# Side-chain preferences at a nanobody interface with an HPt domain

An isoleucine on a helical face of the target, a bacterial HPt domain-containing protein, offers a hydrophobic surface on which side chains from the nanobody's first and second complementarity-determining regions (CDRs) converge. All structures here are computed, and every effect on binding is a prediction drawn from them rather than a measurement.

Target sequence: MDASSNAKVQPGKIVTRIDEIDTTIEVRFSDPVDPVMLSQFLSLGEVAADQLDQLAEVGHTLKNAQRCVTTADKSALDALAQQLTHSALKIGAPKLLSSAIEIQGLARIGDFRTAAELLGRMEVELVEVRAHYS

Starting nanobody: QVQLVESGGGLVQPGGSLRLSCAASGFTLRDYIIYWVRQAPGKGPEWLSHMVVIFGITKYTDSVKGRFTISRDNAKNTLYLQMNSLKPDDTAVYYCVANDLINFDLTYWGQGTQVTVSS

Predicted structure:
């Protein structure tokens, strides 16, 4: 179908639209935590998580991932990126989610230098999320 | 039975545009993360962008940000990469790669589509 295509554009509010191609709701990165994203994740049948436990888990996982980059361990970094992806979903953090997904892709192509830089930026993203939940 | 098929590649002049398609069969793209990766002749692969399809969340590497845009058509089970302001350096084989968002490690690669940017 087409909402798609039709529905248009704009303003200072959330909009959905696409050229001749139909689309649905799109999430934006305006805040470190997006309650819409968290709600959509829970609708996938997942159990609500303690956000403070997940924040601690992200912190530990980022340190482990930094070590994996140092040793160029592809499969370990891939697995840690999956853990980061799941934690970011559970805390509703779109920047962390998008960064974790990028880490997984970088691990799979062996680009450890770019992964190291992004992991550093993810520490800052985590600070923003922690402030939201404080 | 499961396939990802890229299409839309071709020859284009610098400054031109192309739209690549990534069509899935045998599974629903909405439940997946879709990556765009390219490989230029004689170079290693380069991650360009991804979309978390169900949320519409996108990210782009700096070299393509502002020029490339991912979009989706849920009814056709297809993702698109709109490539504008193309440069000779964008010449490569472009792949889409699908990875399951929730259930781990089902990864599918397409066969690739060639993009050539030259005058």
């Amino acid at each position: 179908m087409d909402a798609s295509s039709n529905a248009k554009v704009q303003p200072g509010k959330i909009v959905t639209r696409i050229d001749e191609i139909d689309t649905t709701i799109e999430v934006r990165f305006s805040d470190p935590v997006d309650p819409v994203m968290l709600s959509q994740f829970l609708s996938l049948g997942e159990v609500a998580a303690d956000q403070l436990d997940q924040l601690a888990e992200v912190g530990h996982t980022l340190k482990n991932a930094q070590r994996c980059v140092t040793t160029a361990d592809k499969s370990a970094l891939d697995a840690l990126a999956q853990q980061l992806t799941h934690s970011a979903l559970k805390i509703g953090a779109p920047k962390l989610l998008s960064s974790a997904i990028e880490i997984q892709g970088l691990a799979r192509i062996g680009d450890f230098r770019t992964a190291a830089e992004l992991l550093g930026r993810m520490e800052v993203e985590l600070v923003e999320v922690r402030a939201h939940y404080s | 039975q499961v396939q990802l098929v890229e299409s839309g590649g071709g020859l284009v002049q610098p400054g031109g545009s192309l739209r690549l398609s990534c069509a899935a069969s045998g599974f629903t793209l909405r439940d997946y993360i879709i990556y765009w990766v390219r490989q230029a002749p004689g170079k290693g692969p380069e991650w360009l962008s991804h979309m978390v399809v169900i949320f519409g969340i996108t990210k782009y590497t700096d070299s393509v940000k502002g020029r490339f845009t991912i979009s989706r058509d849920n009814a056709k089970n297809t993702l698109y990469l709109q490539m504008n302001s193309l440069k000779p350096d964008d010449t490569a084989v472009y792949y889409c790669v699908a990875n399951d968002l929730i259930n781990f490690d089902l990864t599918y690669w397409g066969q690739g589509t060639q993009v050539t940017v030259s005058s």

Numbering runs sequentially along each chain and follows no antibody scheme. The isoleucine is target Ile101, initially contacted by binder Ile33, Tyr35 and His50. Every substitution is made in the binder, on the current lead, meaning the best design so far.

## Trial 1. N99K, L101I and T107L

In CDR3, Asn99 hydrogen-bonds to target Arg108, Leu101 rests against target Leu89, and Thr107 grazes the same arginine. Together, N99K, L101I and T107L are predicted to weaken binding. The variant finds no reliable pose, so its contacts are unknown. Placing lysine near arginine may turn a hydrogen bond into repulsion, although either accompanying substitution could contribute.

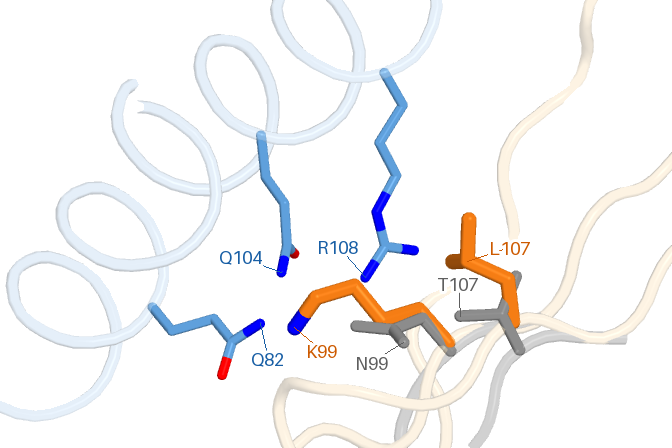
T107L and N99K are overlaid on the earlier pose near target Gln82, Gln104 and Arg108, with old side chains gray, new ones orange and target residues blue. Here and below, any dashes link polar atoms that lie close in one sampled model; some don't hold up in repeat predictions, and the text doesn't count them.

## Trial 2. N99P and I102A

N99P replaces the same asparagine, while I102A shortens a CDR3 residue that contacts target Phe41 and Leu44 and makes a backbone hydrogen bond to target His86. With this pair, predicted binding suffers, and no dependable pose emerges. Proline cannot reproduce the amide's hydrogen bond and may distort the loop, while alanine offers less hydrophobic surface.

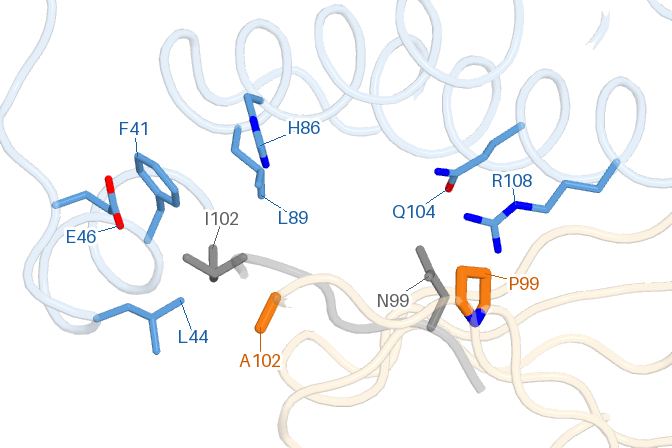
I102A and N99P are overlaid on the earlier pose near target Phe41, Leu44, His86 and Arg108.

## Trial 3. Y35V, V52M and F104H

Tyr35 in CDR1 contacts target Ile101 and hydrogen-bonds to target Gln104. Val52 in CDR2 brushes target Leu97 and Ile101, and Phe104 in CDR3 lies against target Gln82. The triple variant's predicted affinity probably sinks below that of the current lead, still the starting design. Its placement is uncertain. Losing the tyrosine's ring and hydroxyl is one plausible cause, but the three effects cannot be separated.

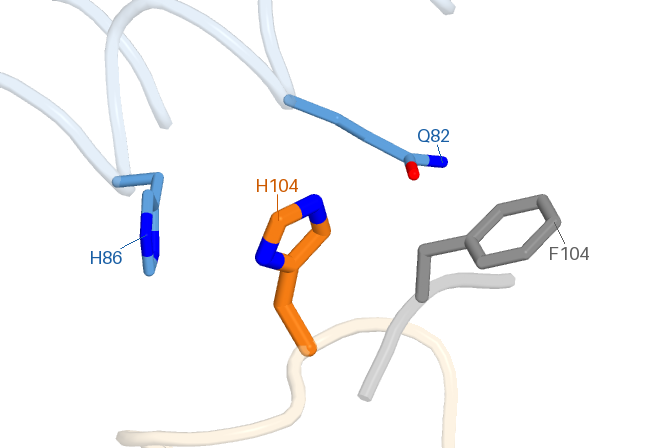
F104H is shown beside target Gln82 and His86.

## Trial 4. I57L and F104Y

Ile57 in CDR2 sits against target Phe29 and Pro94, and Phe104 against target Gln82. I57L with F104Y is predicted to improve binding, and both are carried forward.

The pose shifts. Leu57 keeps the old partners and adds target Val27, which binder Phe55 now also reaches. Tyr104 contacts target Gln82 and Gln104, while the binder's framework Tyr80 leaves target Ile21. Leucine branches farther from the backbone than isoleucine and may fit the target's hydrophobic loop better, though the tyrosine could share the credit.

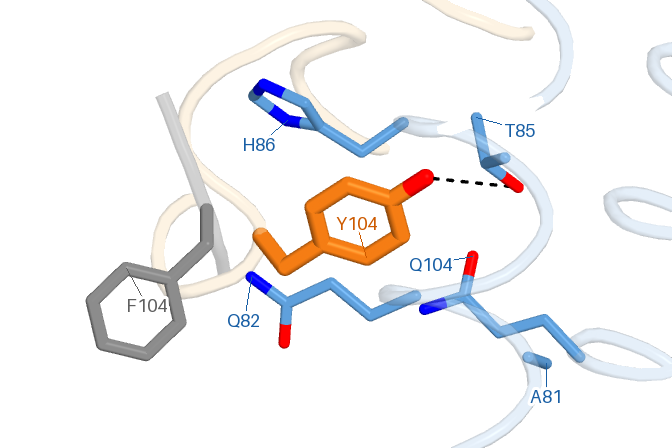
F104Y is shown near target Gln82, Thr85 and Gln104, with the old binder overlaid on the new pose.

## Trial 5. R30G, L57I and Y104F

Arg30 in CDR1 lies against target Ile18, hydrogen-bonds to its backbone and forms a salt bridge with target Asp19. R30G removes this side chain, while L57I and Y104F reverse the preceding substitutions. For this combination, modelled binding suffers.

In a shifted pose, Gly30 has no stable partner, Ile57 retains only target Pro94, and Phe104 meets target Gln82, Thr85 and His86. Binder Phe55 loses its packing and backbone hydrogen bond with target Val27, and binder Arg72 loses its bond to the backbone of target Ile25. Release of this target loop may explain the decline.

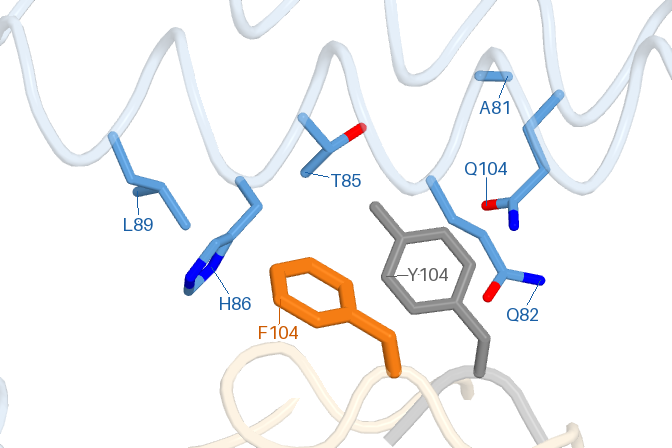
Y104F is shown among target Gln82, Thr85, His86 and Leu89.

## Trial 6. R30S, L57I and Y104F

The same two reversions now accompany R30S, which puts a small polar residue where arginine met target Ile18 and Asp19. This variant's computed affinity probably falls below the current lead's. Ser30 makes no lasting contact, the pose shifts, and the same links to target Ile25 and Val27 disappear. Serine seems no more able than glycine to replace the long side chain, although the reversions alone might account for both results.

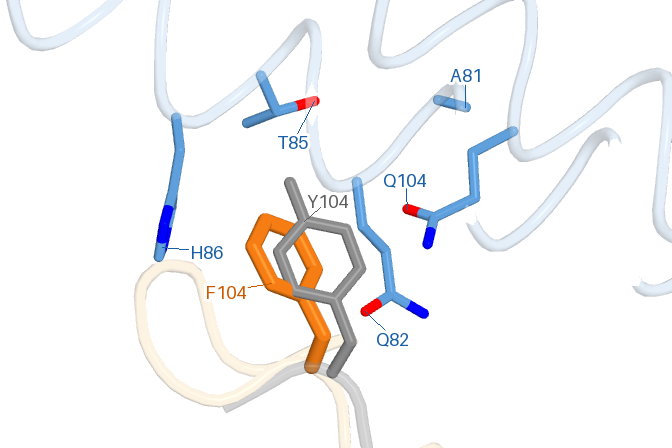
Y104F is shown near target Ala81, Gln82, Thr85 and His86.

## Trial 7. R30L, I54L and I102L

Leucine replaces three residues: Arg30, which engages target Ile18 and Asp19; Ile54 in CDR2, which contacts target Ile18 and Leu44; and Ile102, which now only skims target Glu46 and Leu89. These substitutions are predicted to improve binding and enter the current lead.

Leu30 lies against target Ile18, Ile21 and Thr23. Leu54 contacts target Gln40 and Leu44, with a backbone hydrogen bond to the glutamine, and Leu102 reaches target Phe41. The combined gains apparently outweigh the lost salt bridge.

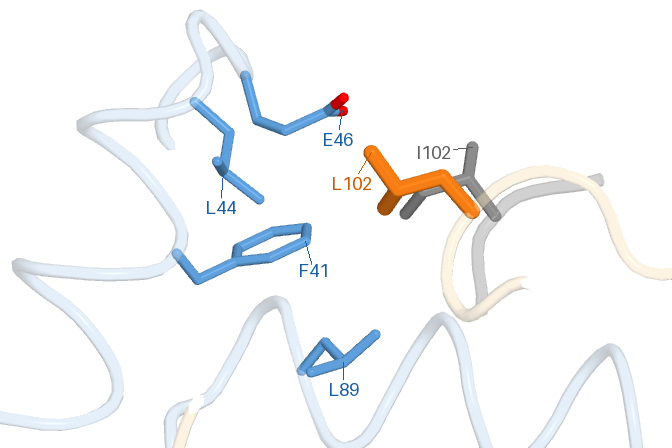
I102L is shown with target Phe41, Leu44, Glu46 and Leu89.

## Trial 8. I33L and Y108W

Ile33 in CDR1 touches target Ile101, whereas Tyr108 in CDR3 has no persistent partner. With I33L and Y108W, predicted binding suffers. Leu33 keeps the same contact and Trp108 gains none, but the pose shifts, separating binder Leu30 from target Thr23 and binder Phe55 from target Val27. A reshaped side chain at position 33 may displace the binder enough to disturb contacts elsewhere.

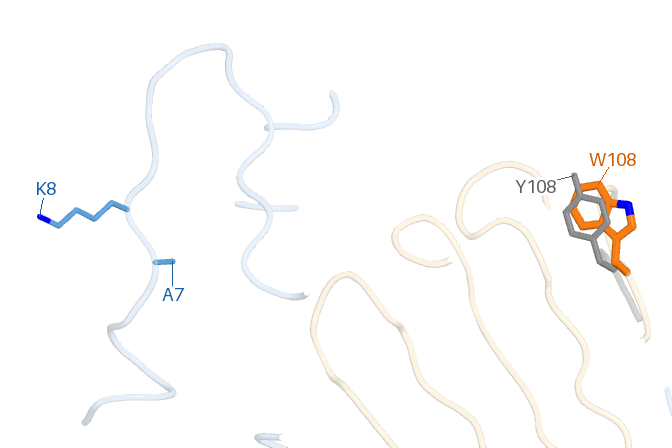
Y108W is shown with target Ala7 and Lys8.

## Trial 9. D31H and I33V

In CDR1, Asp31 forms a salt bridge with target Lys13, and Ile33 rests on target Ile101. The D31H and I33V variant's predicted affinity probably rises above the current lead's, and both substitutions are kept. His31 only grazes target Thr16, while Val33 preserves the isoleucine contact. The smaller valine may fit more easily, but the contacts do not explain the gain.

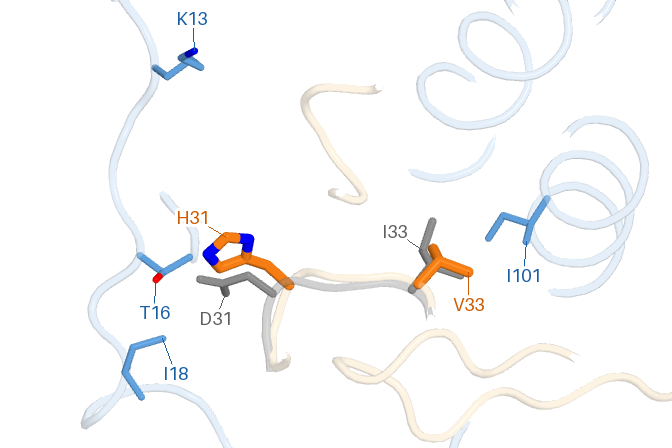
D31H and I33V are shown with target Lys13, Thr16, Ile18 and Ile101.

## Trial 10. F55Y and N99L

Phe55 in CDR2 nestles among target Val27, Met37, Gln40, Leu89 and Leu97, its backbone bonded to that of the valine. Asn99 still bonds to target Arg108. F55Y with N99L is predicted to weaken binding greatly, and no credible pose remains. A hydroxyl may be costly to bury in this largely nonpolar pocket, and leucine cannot replace the asparagine's side-chain hydrogen bond.

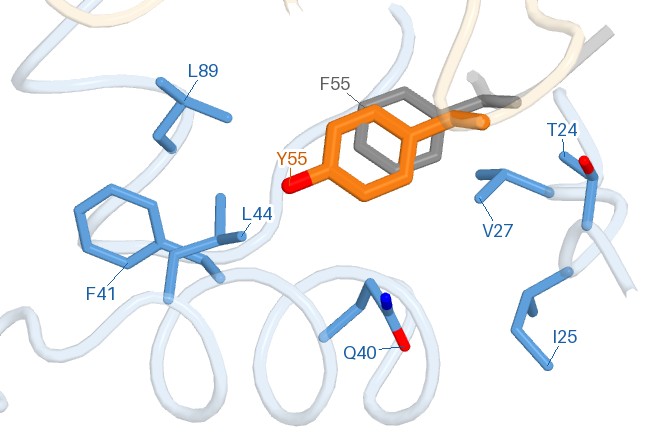
F55Y is shown among target Val27, Gln40, Phe41 and Leu89.

## Trial 11. L30I and V33I

Leu30 contacts target Ile18 and Ile21, and Val33 contacts target Ile101. When both become isoleucine, modelled binding suffers. Ile30 only brushes its neighbours, while Ile33 maintains its contact. Binder Tyr104 gains a hydrogen bond to target Thr85, but binder Leu54 loses its backbone bond to target Gln40. Looser packing at position 30 is a plausible cause, as is the restored bulk at position 33.

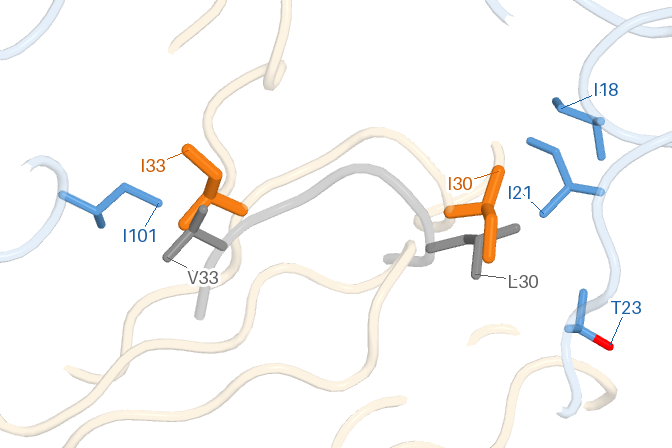
L30I and V33I are shown with target Ile18, Ile21, Thr23 and Ile101.

## Trial 12. F55Y and Y104K

F55Y again alters the residue between target Val27, Met37 and Leu97, this time with Y104K, which replaces the ring lying on target Gln82. The variant's computed affinity probably sinks far below the current lead's, and it cannot be placed reliably. The recurrence casts suspicion on the hydroxyl at position 55, although neither trial isolates it.

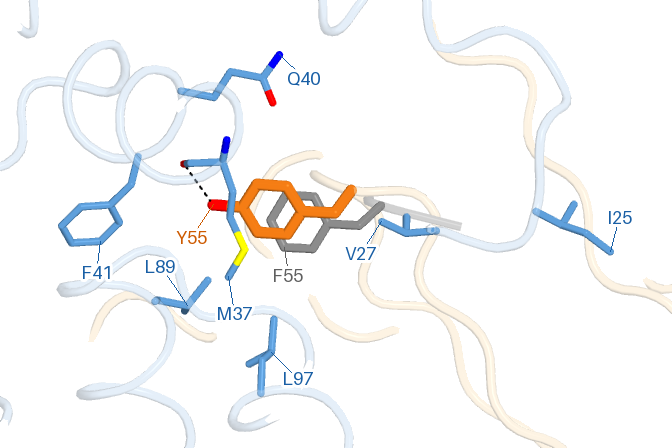
F55Y is shown among target Val27, Met37, Leu89 and Leu97.

## Trial 13. D100N and L102D

In CDR3, Asp100 has no steady partner, and Leu102 makes a backbone hydrogen bond to target His86. D100N with L102D is predicted to weaken binding sharply. Asn100 remains unengaged, but Asp102 lies close to target Glu46, making repulsion between carboxylates the likely cause. Binder Leu57 also loses contact with target Leu97, and binder Arg72 its bond to target Ile25.

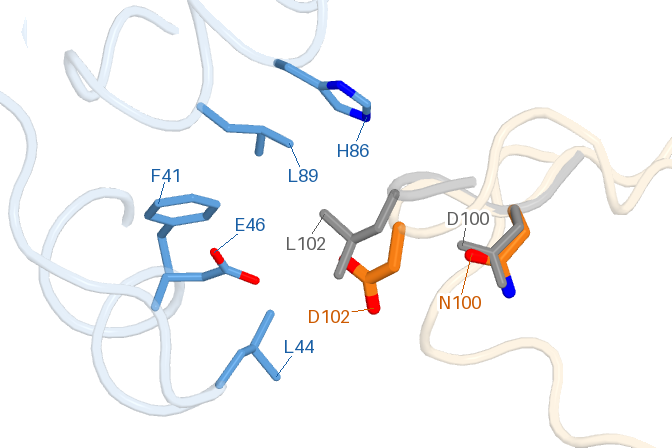
L102D and D100N are shown near target Phe41, Glu46 and His86.

## Trial 14. L102A and T107I

L102A trims the residue whose backbone bonds to target His86, and T107I replaces a threonine that now hydrogen-bonds to target Arg108. With this pair, predicted binding suffers.

Ala102 merely grazes target Ile18, and Ile107 the arginine. Binder Leu30 and His31 gain contacts with target Asp22 and Ile18, respectively, but binder Leu54 and Phe55 both leave target Gln40. The missing hydroxyl and reduced bulk at position 102 may each contribute.

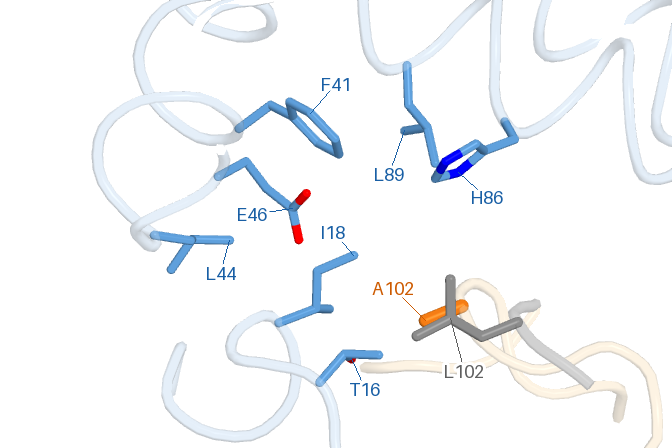
L102A is shown with target Ile18, Phe41, Leu44 and His86.

## Trial 15. Y35V, H50F and L101S

Tyr35 covers target Ile101 and Gly105 and bonds to the isoleucine's backbone. His50 in CDR2 touches target Ser98 and Ile101, hydrogen-bonding to the serine, and binder Leu101 meets target Leu89. The triple variant's predicted affinity probably drops far below the current lead's. No trustworthy pose results, plausibly because hydrogen-bonding groups and hydrophobic bulk are removed together from the centre of the interface.

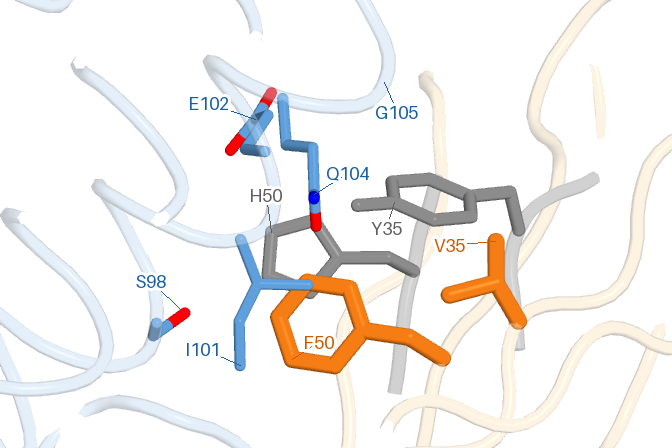
H50F and Y35V are shown with target Ser98, Ile101, Glu102 and Gly105.

## Trial 16. F55V and L102K

F55V shrinks the side chain reaching target Met37, Leu89 and Leu97, while L102K puts a positive charge on the residue bonded to target His86. The pair is predicted to weaken binding severely, leaving the pose unresolved. Valine probably underfills the pocket, consistent with a need for a large nonpolar ring, although the lysine may also be unwelcome.

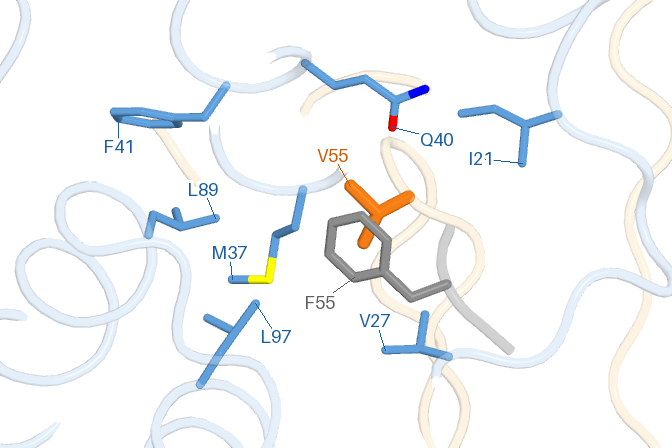
F55V is shown among target Val27, Met37, Leu89 and Leu97.

## Trial 17. L54Y and N103K

Leu54 contacts target Ile21 and Gln40, with a backbone bond to the latter, while Asn103 in CDR3 skims target Gln82. With L54Y and N103K, predicted binding improves, and both are retained.

Tyr54 lies against target Ile25 and Leu44 and hydrogen-bonds to target Gln40, whereas Lys103 remains marginal. Binder Phe55 gains contact with target Leu44, binder Leu102 reaches target Gly45, and binder Leu101 forms a backbone bond to target Gln82. Binder His50 loses its bond to target Ser98. Tyrosine seems suited to this mixed polar and hydrophobic surface, though its contribution is not isolated.

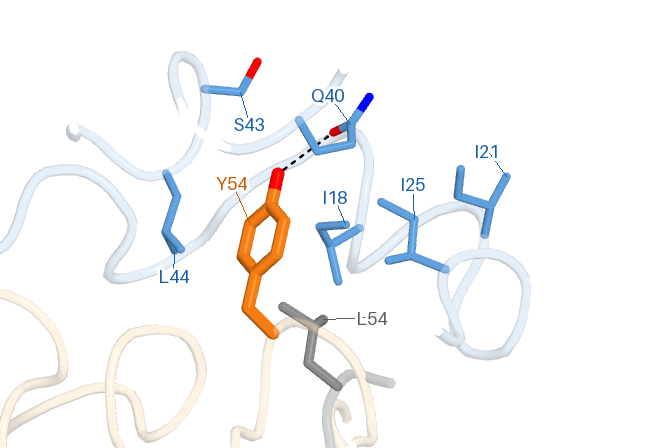
L54Y is shown with target Ile25, Gln40, Ser43 and Leu44.

## The resulting design

Trial 17 yields the best design overall, predicted to bind far better than the start and modelled with a confident interface. It carries R30L, D31H, I33V, I54Y, I57L, I102L, N103K and F104Y.

Final sequence: QVQLVESGGGLVQPGGSLRLSCAASGFTLLHYVIYWVRQAPGKGPEWLSHMVVYFGLTKYTDSVKGRFTISRDNAKNTLYLQMNSLKPDDTAVYYCVANDLLKYDLTYWGQGTQVTVSS

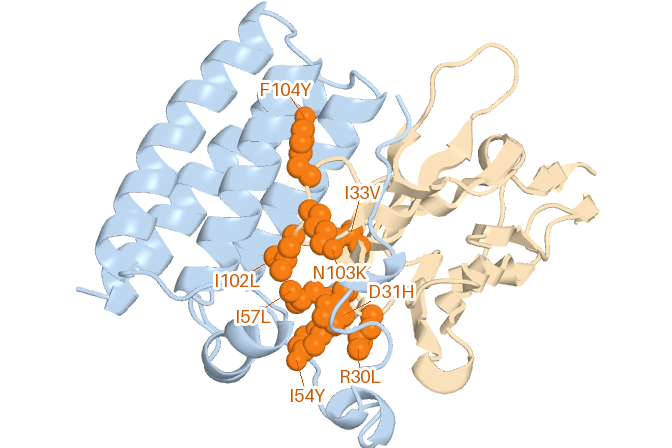
The whole complex is shown with the target pale blue, the binder pale orange and side chains that differ from the start as orange spheres.

## What the predictions favor

Because substitutions always came in groups, preferences at single positions are inferences. The predictions favor a hydrophobic CDR2, with Phe55 filling the pocket lined by target Met37, Leu89 and Leu97, flanked by Tyr54 and Leu57. The hydrogen bonds from binder Phe55 and Arg72 to the backbone of target Val27 and Ile25 appear worth preserving.

Around target Ile101, the models favor a compact Val33 beside Tyr35 and His50. Binder Trp47 and Lys59 engage target Glu102 but were never varied. At binder position 30, leucine accompanies better results than isoleucine, glycine or serine. In CDR3, the favored pattern is neutral hydrogen-bonding side chains at 99 and 107 facing target Arg108, leucines at 101 and 102, and tyrosine at 104 against target Gln82.

The predictions argue against shrinking binder Phe55 or adding a hydroxyl to it, removing the ring of binder Tyr35, and replacing binder Asn99. They also disfavor charge at binder position 102, particularly an acid beside target Glu46.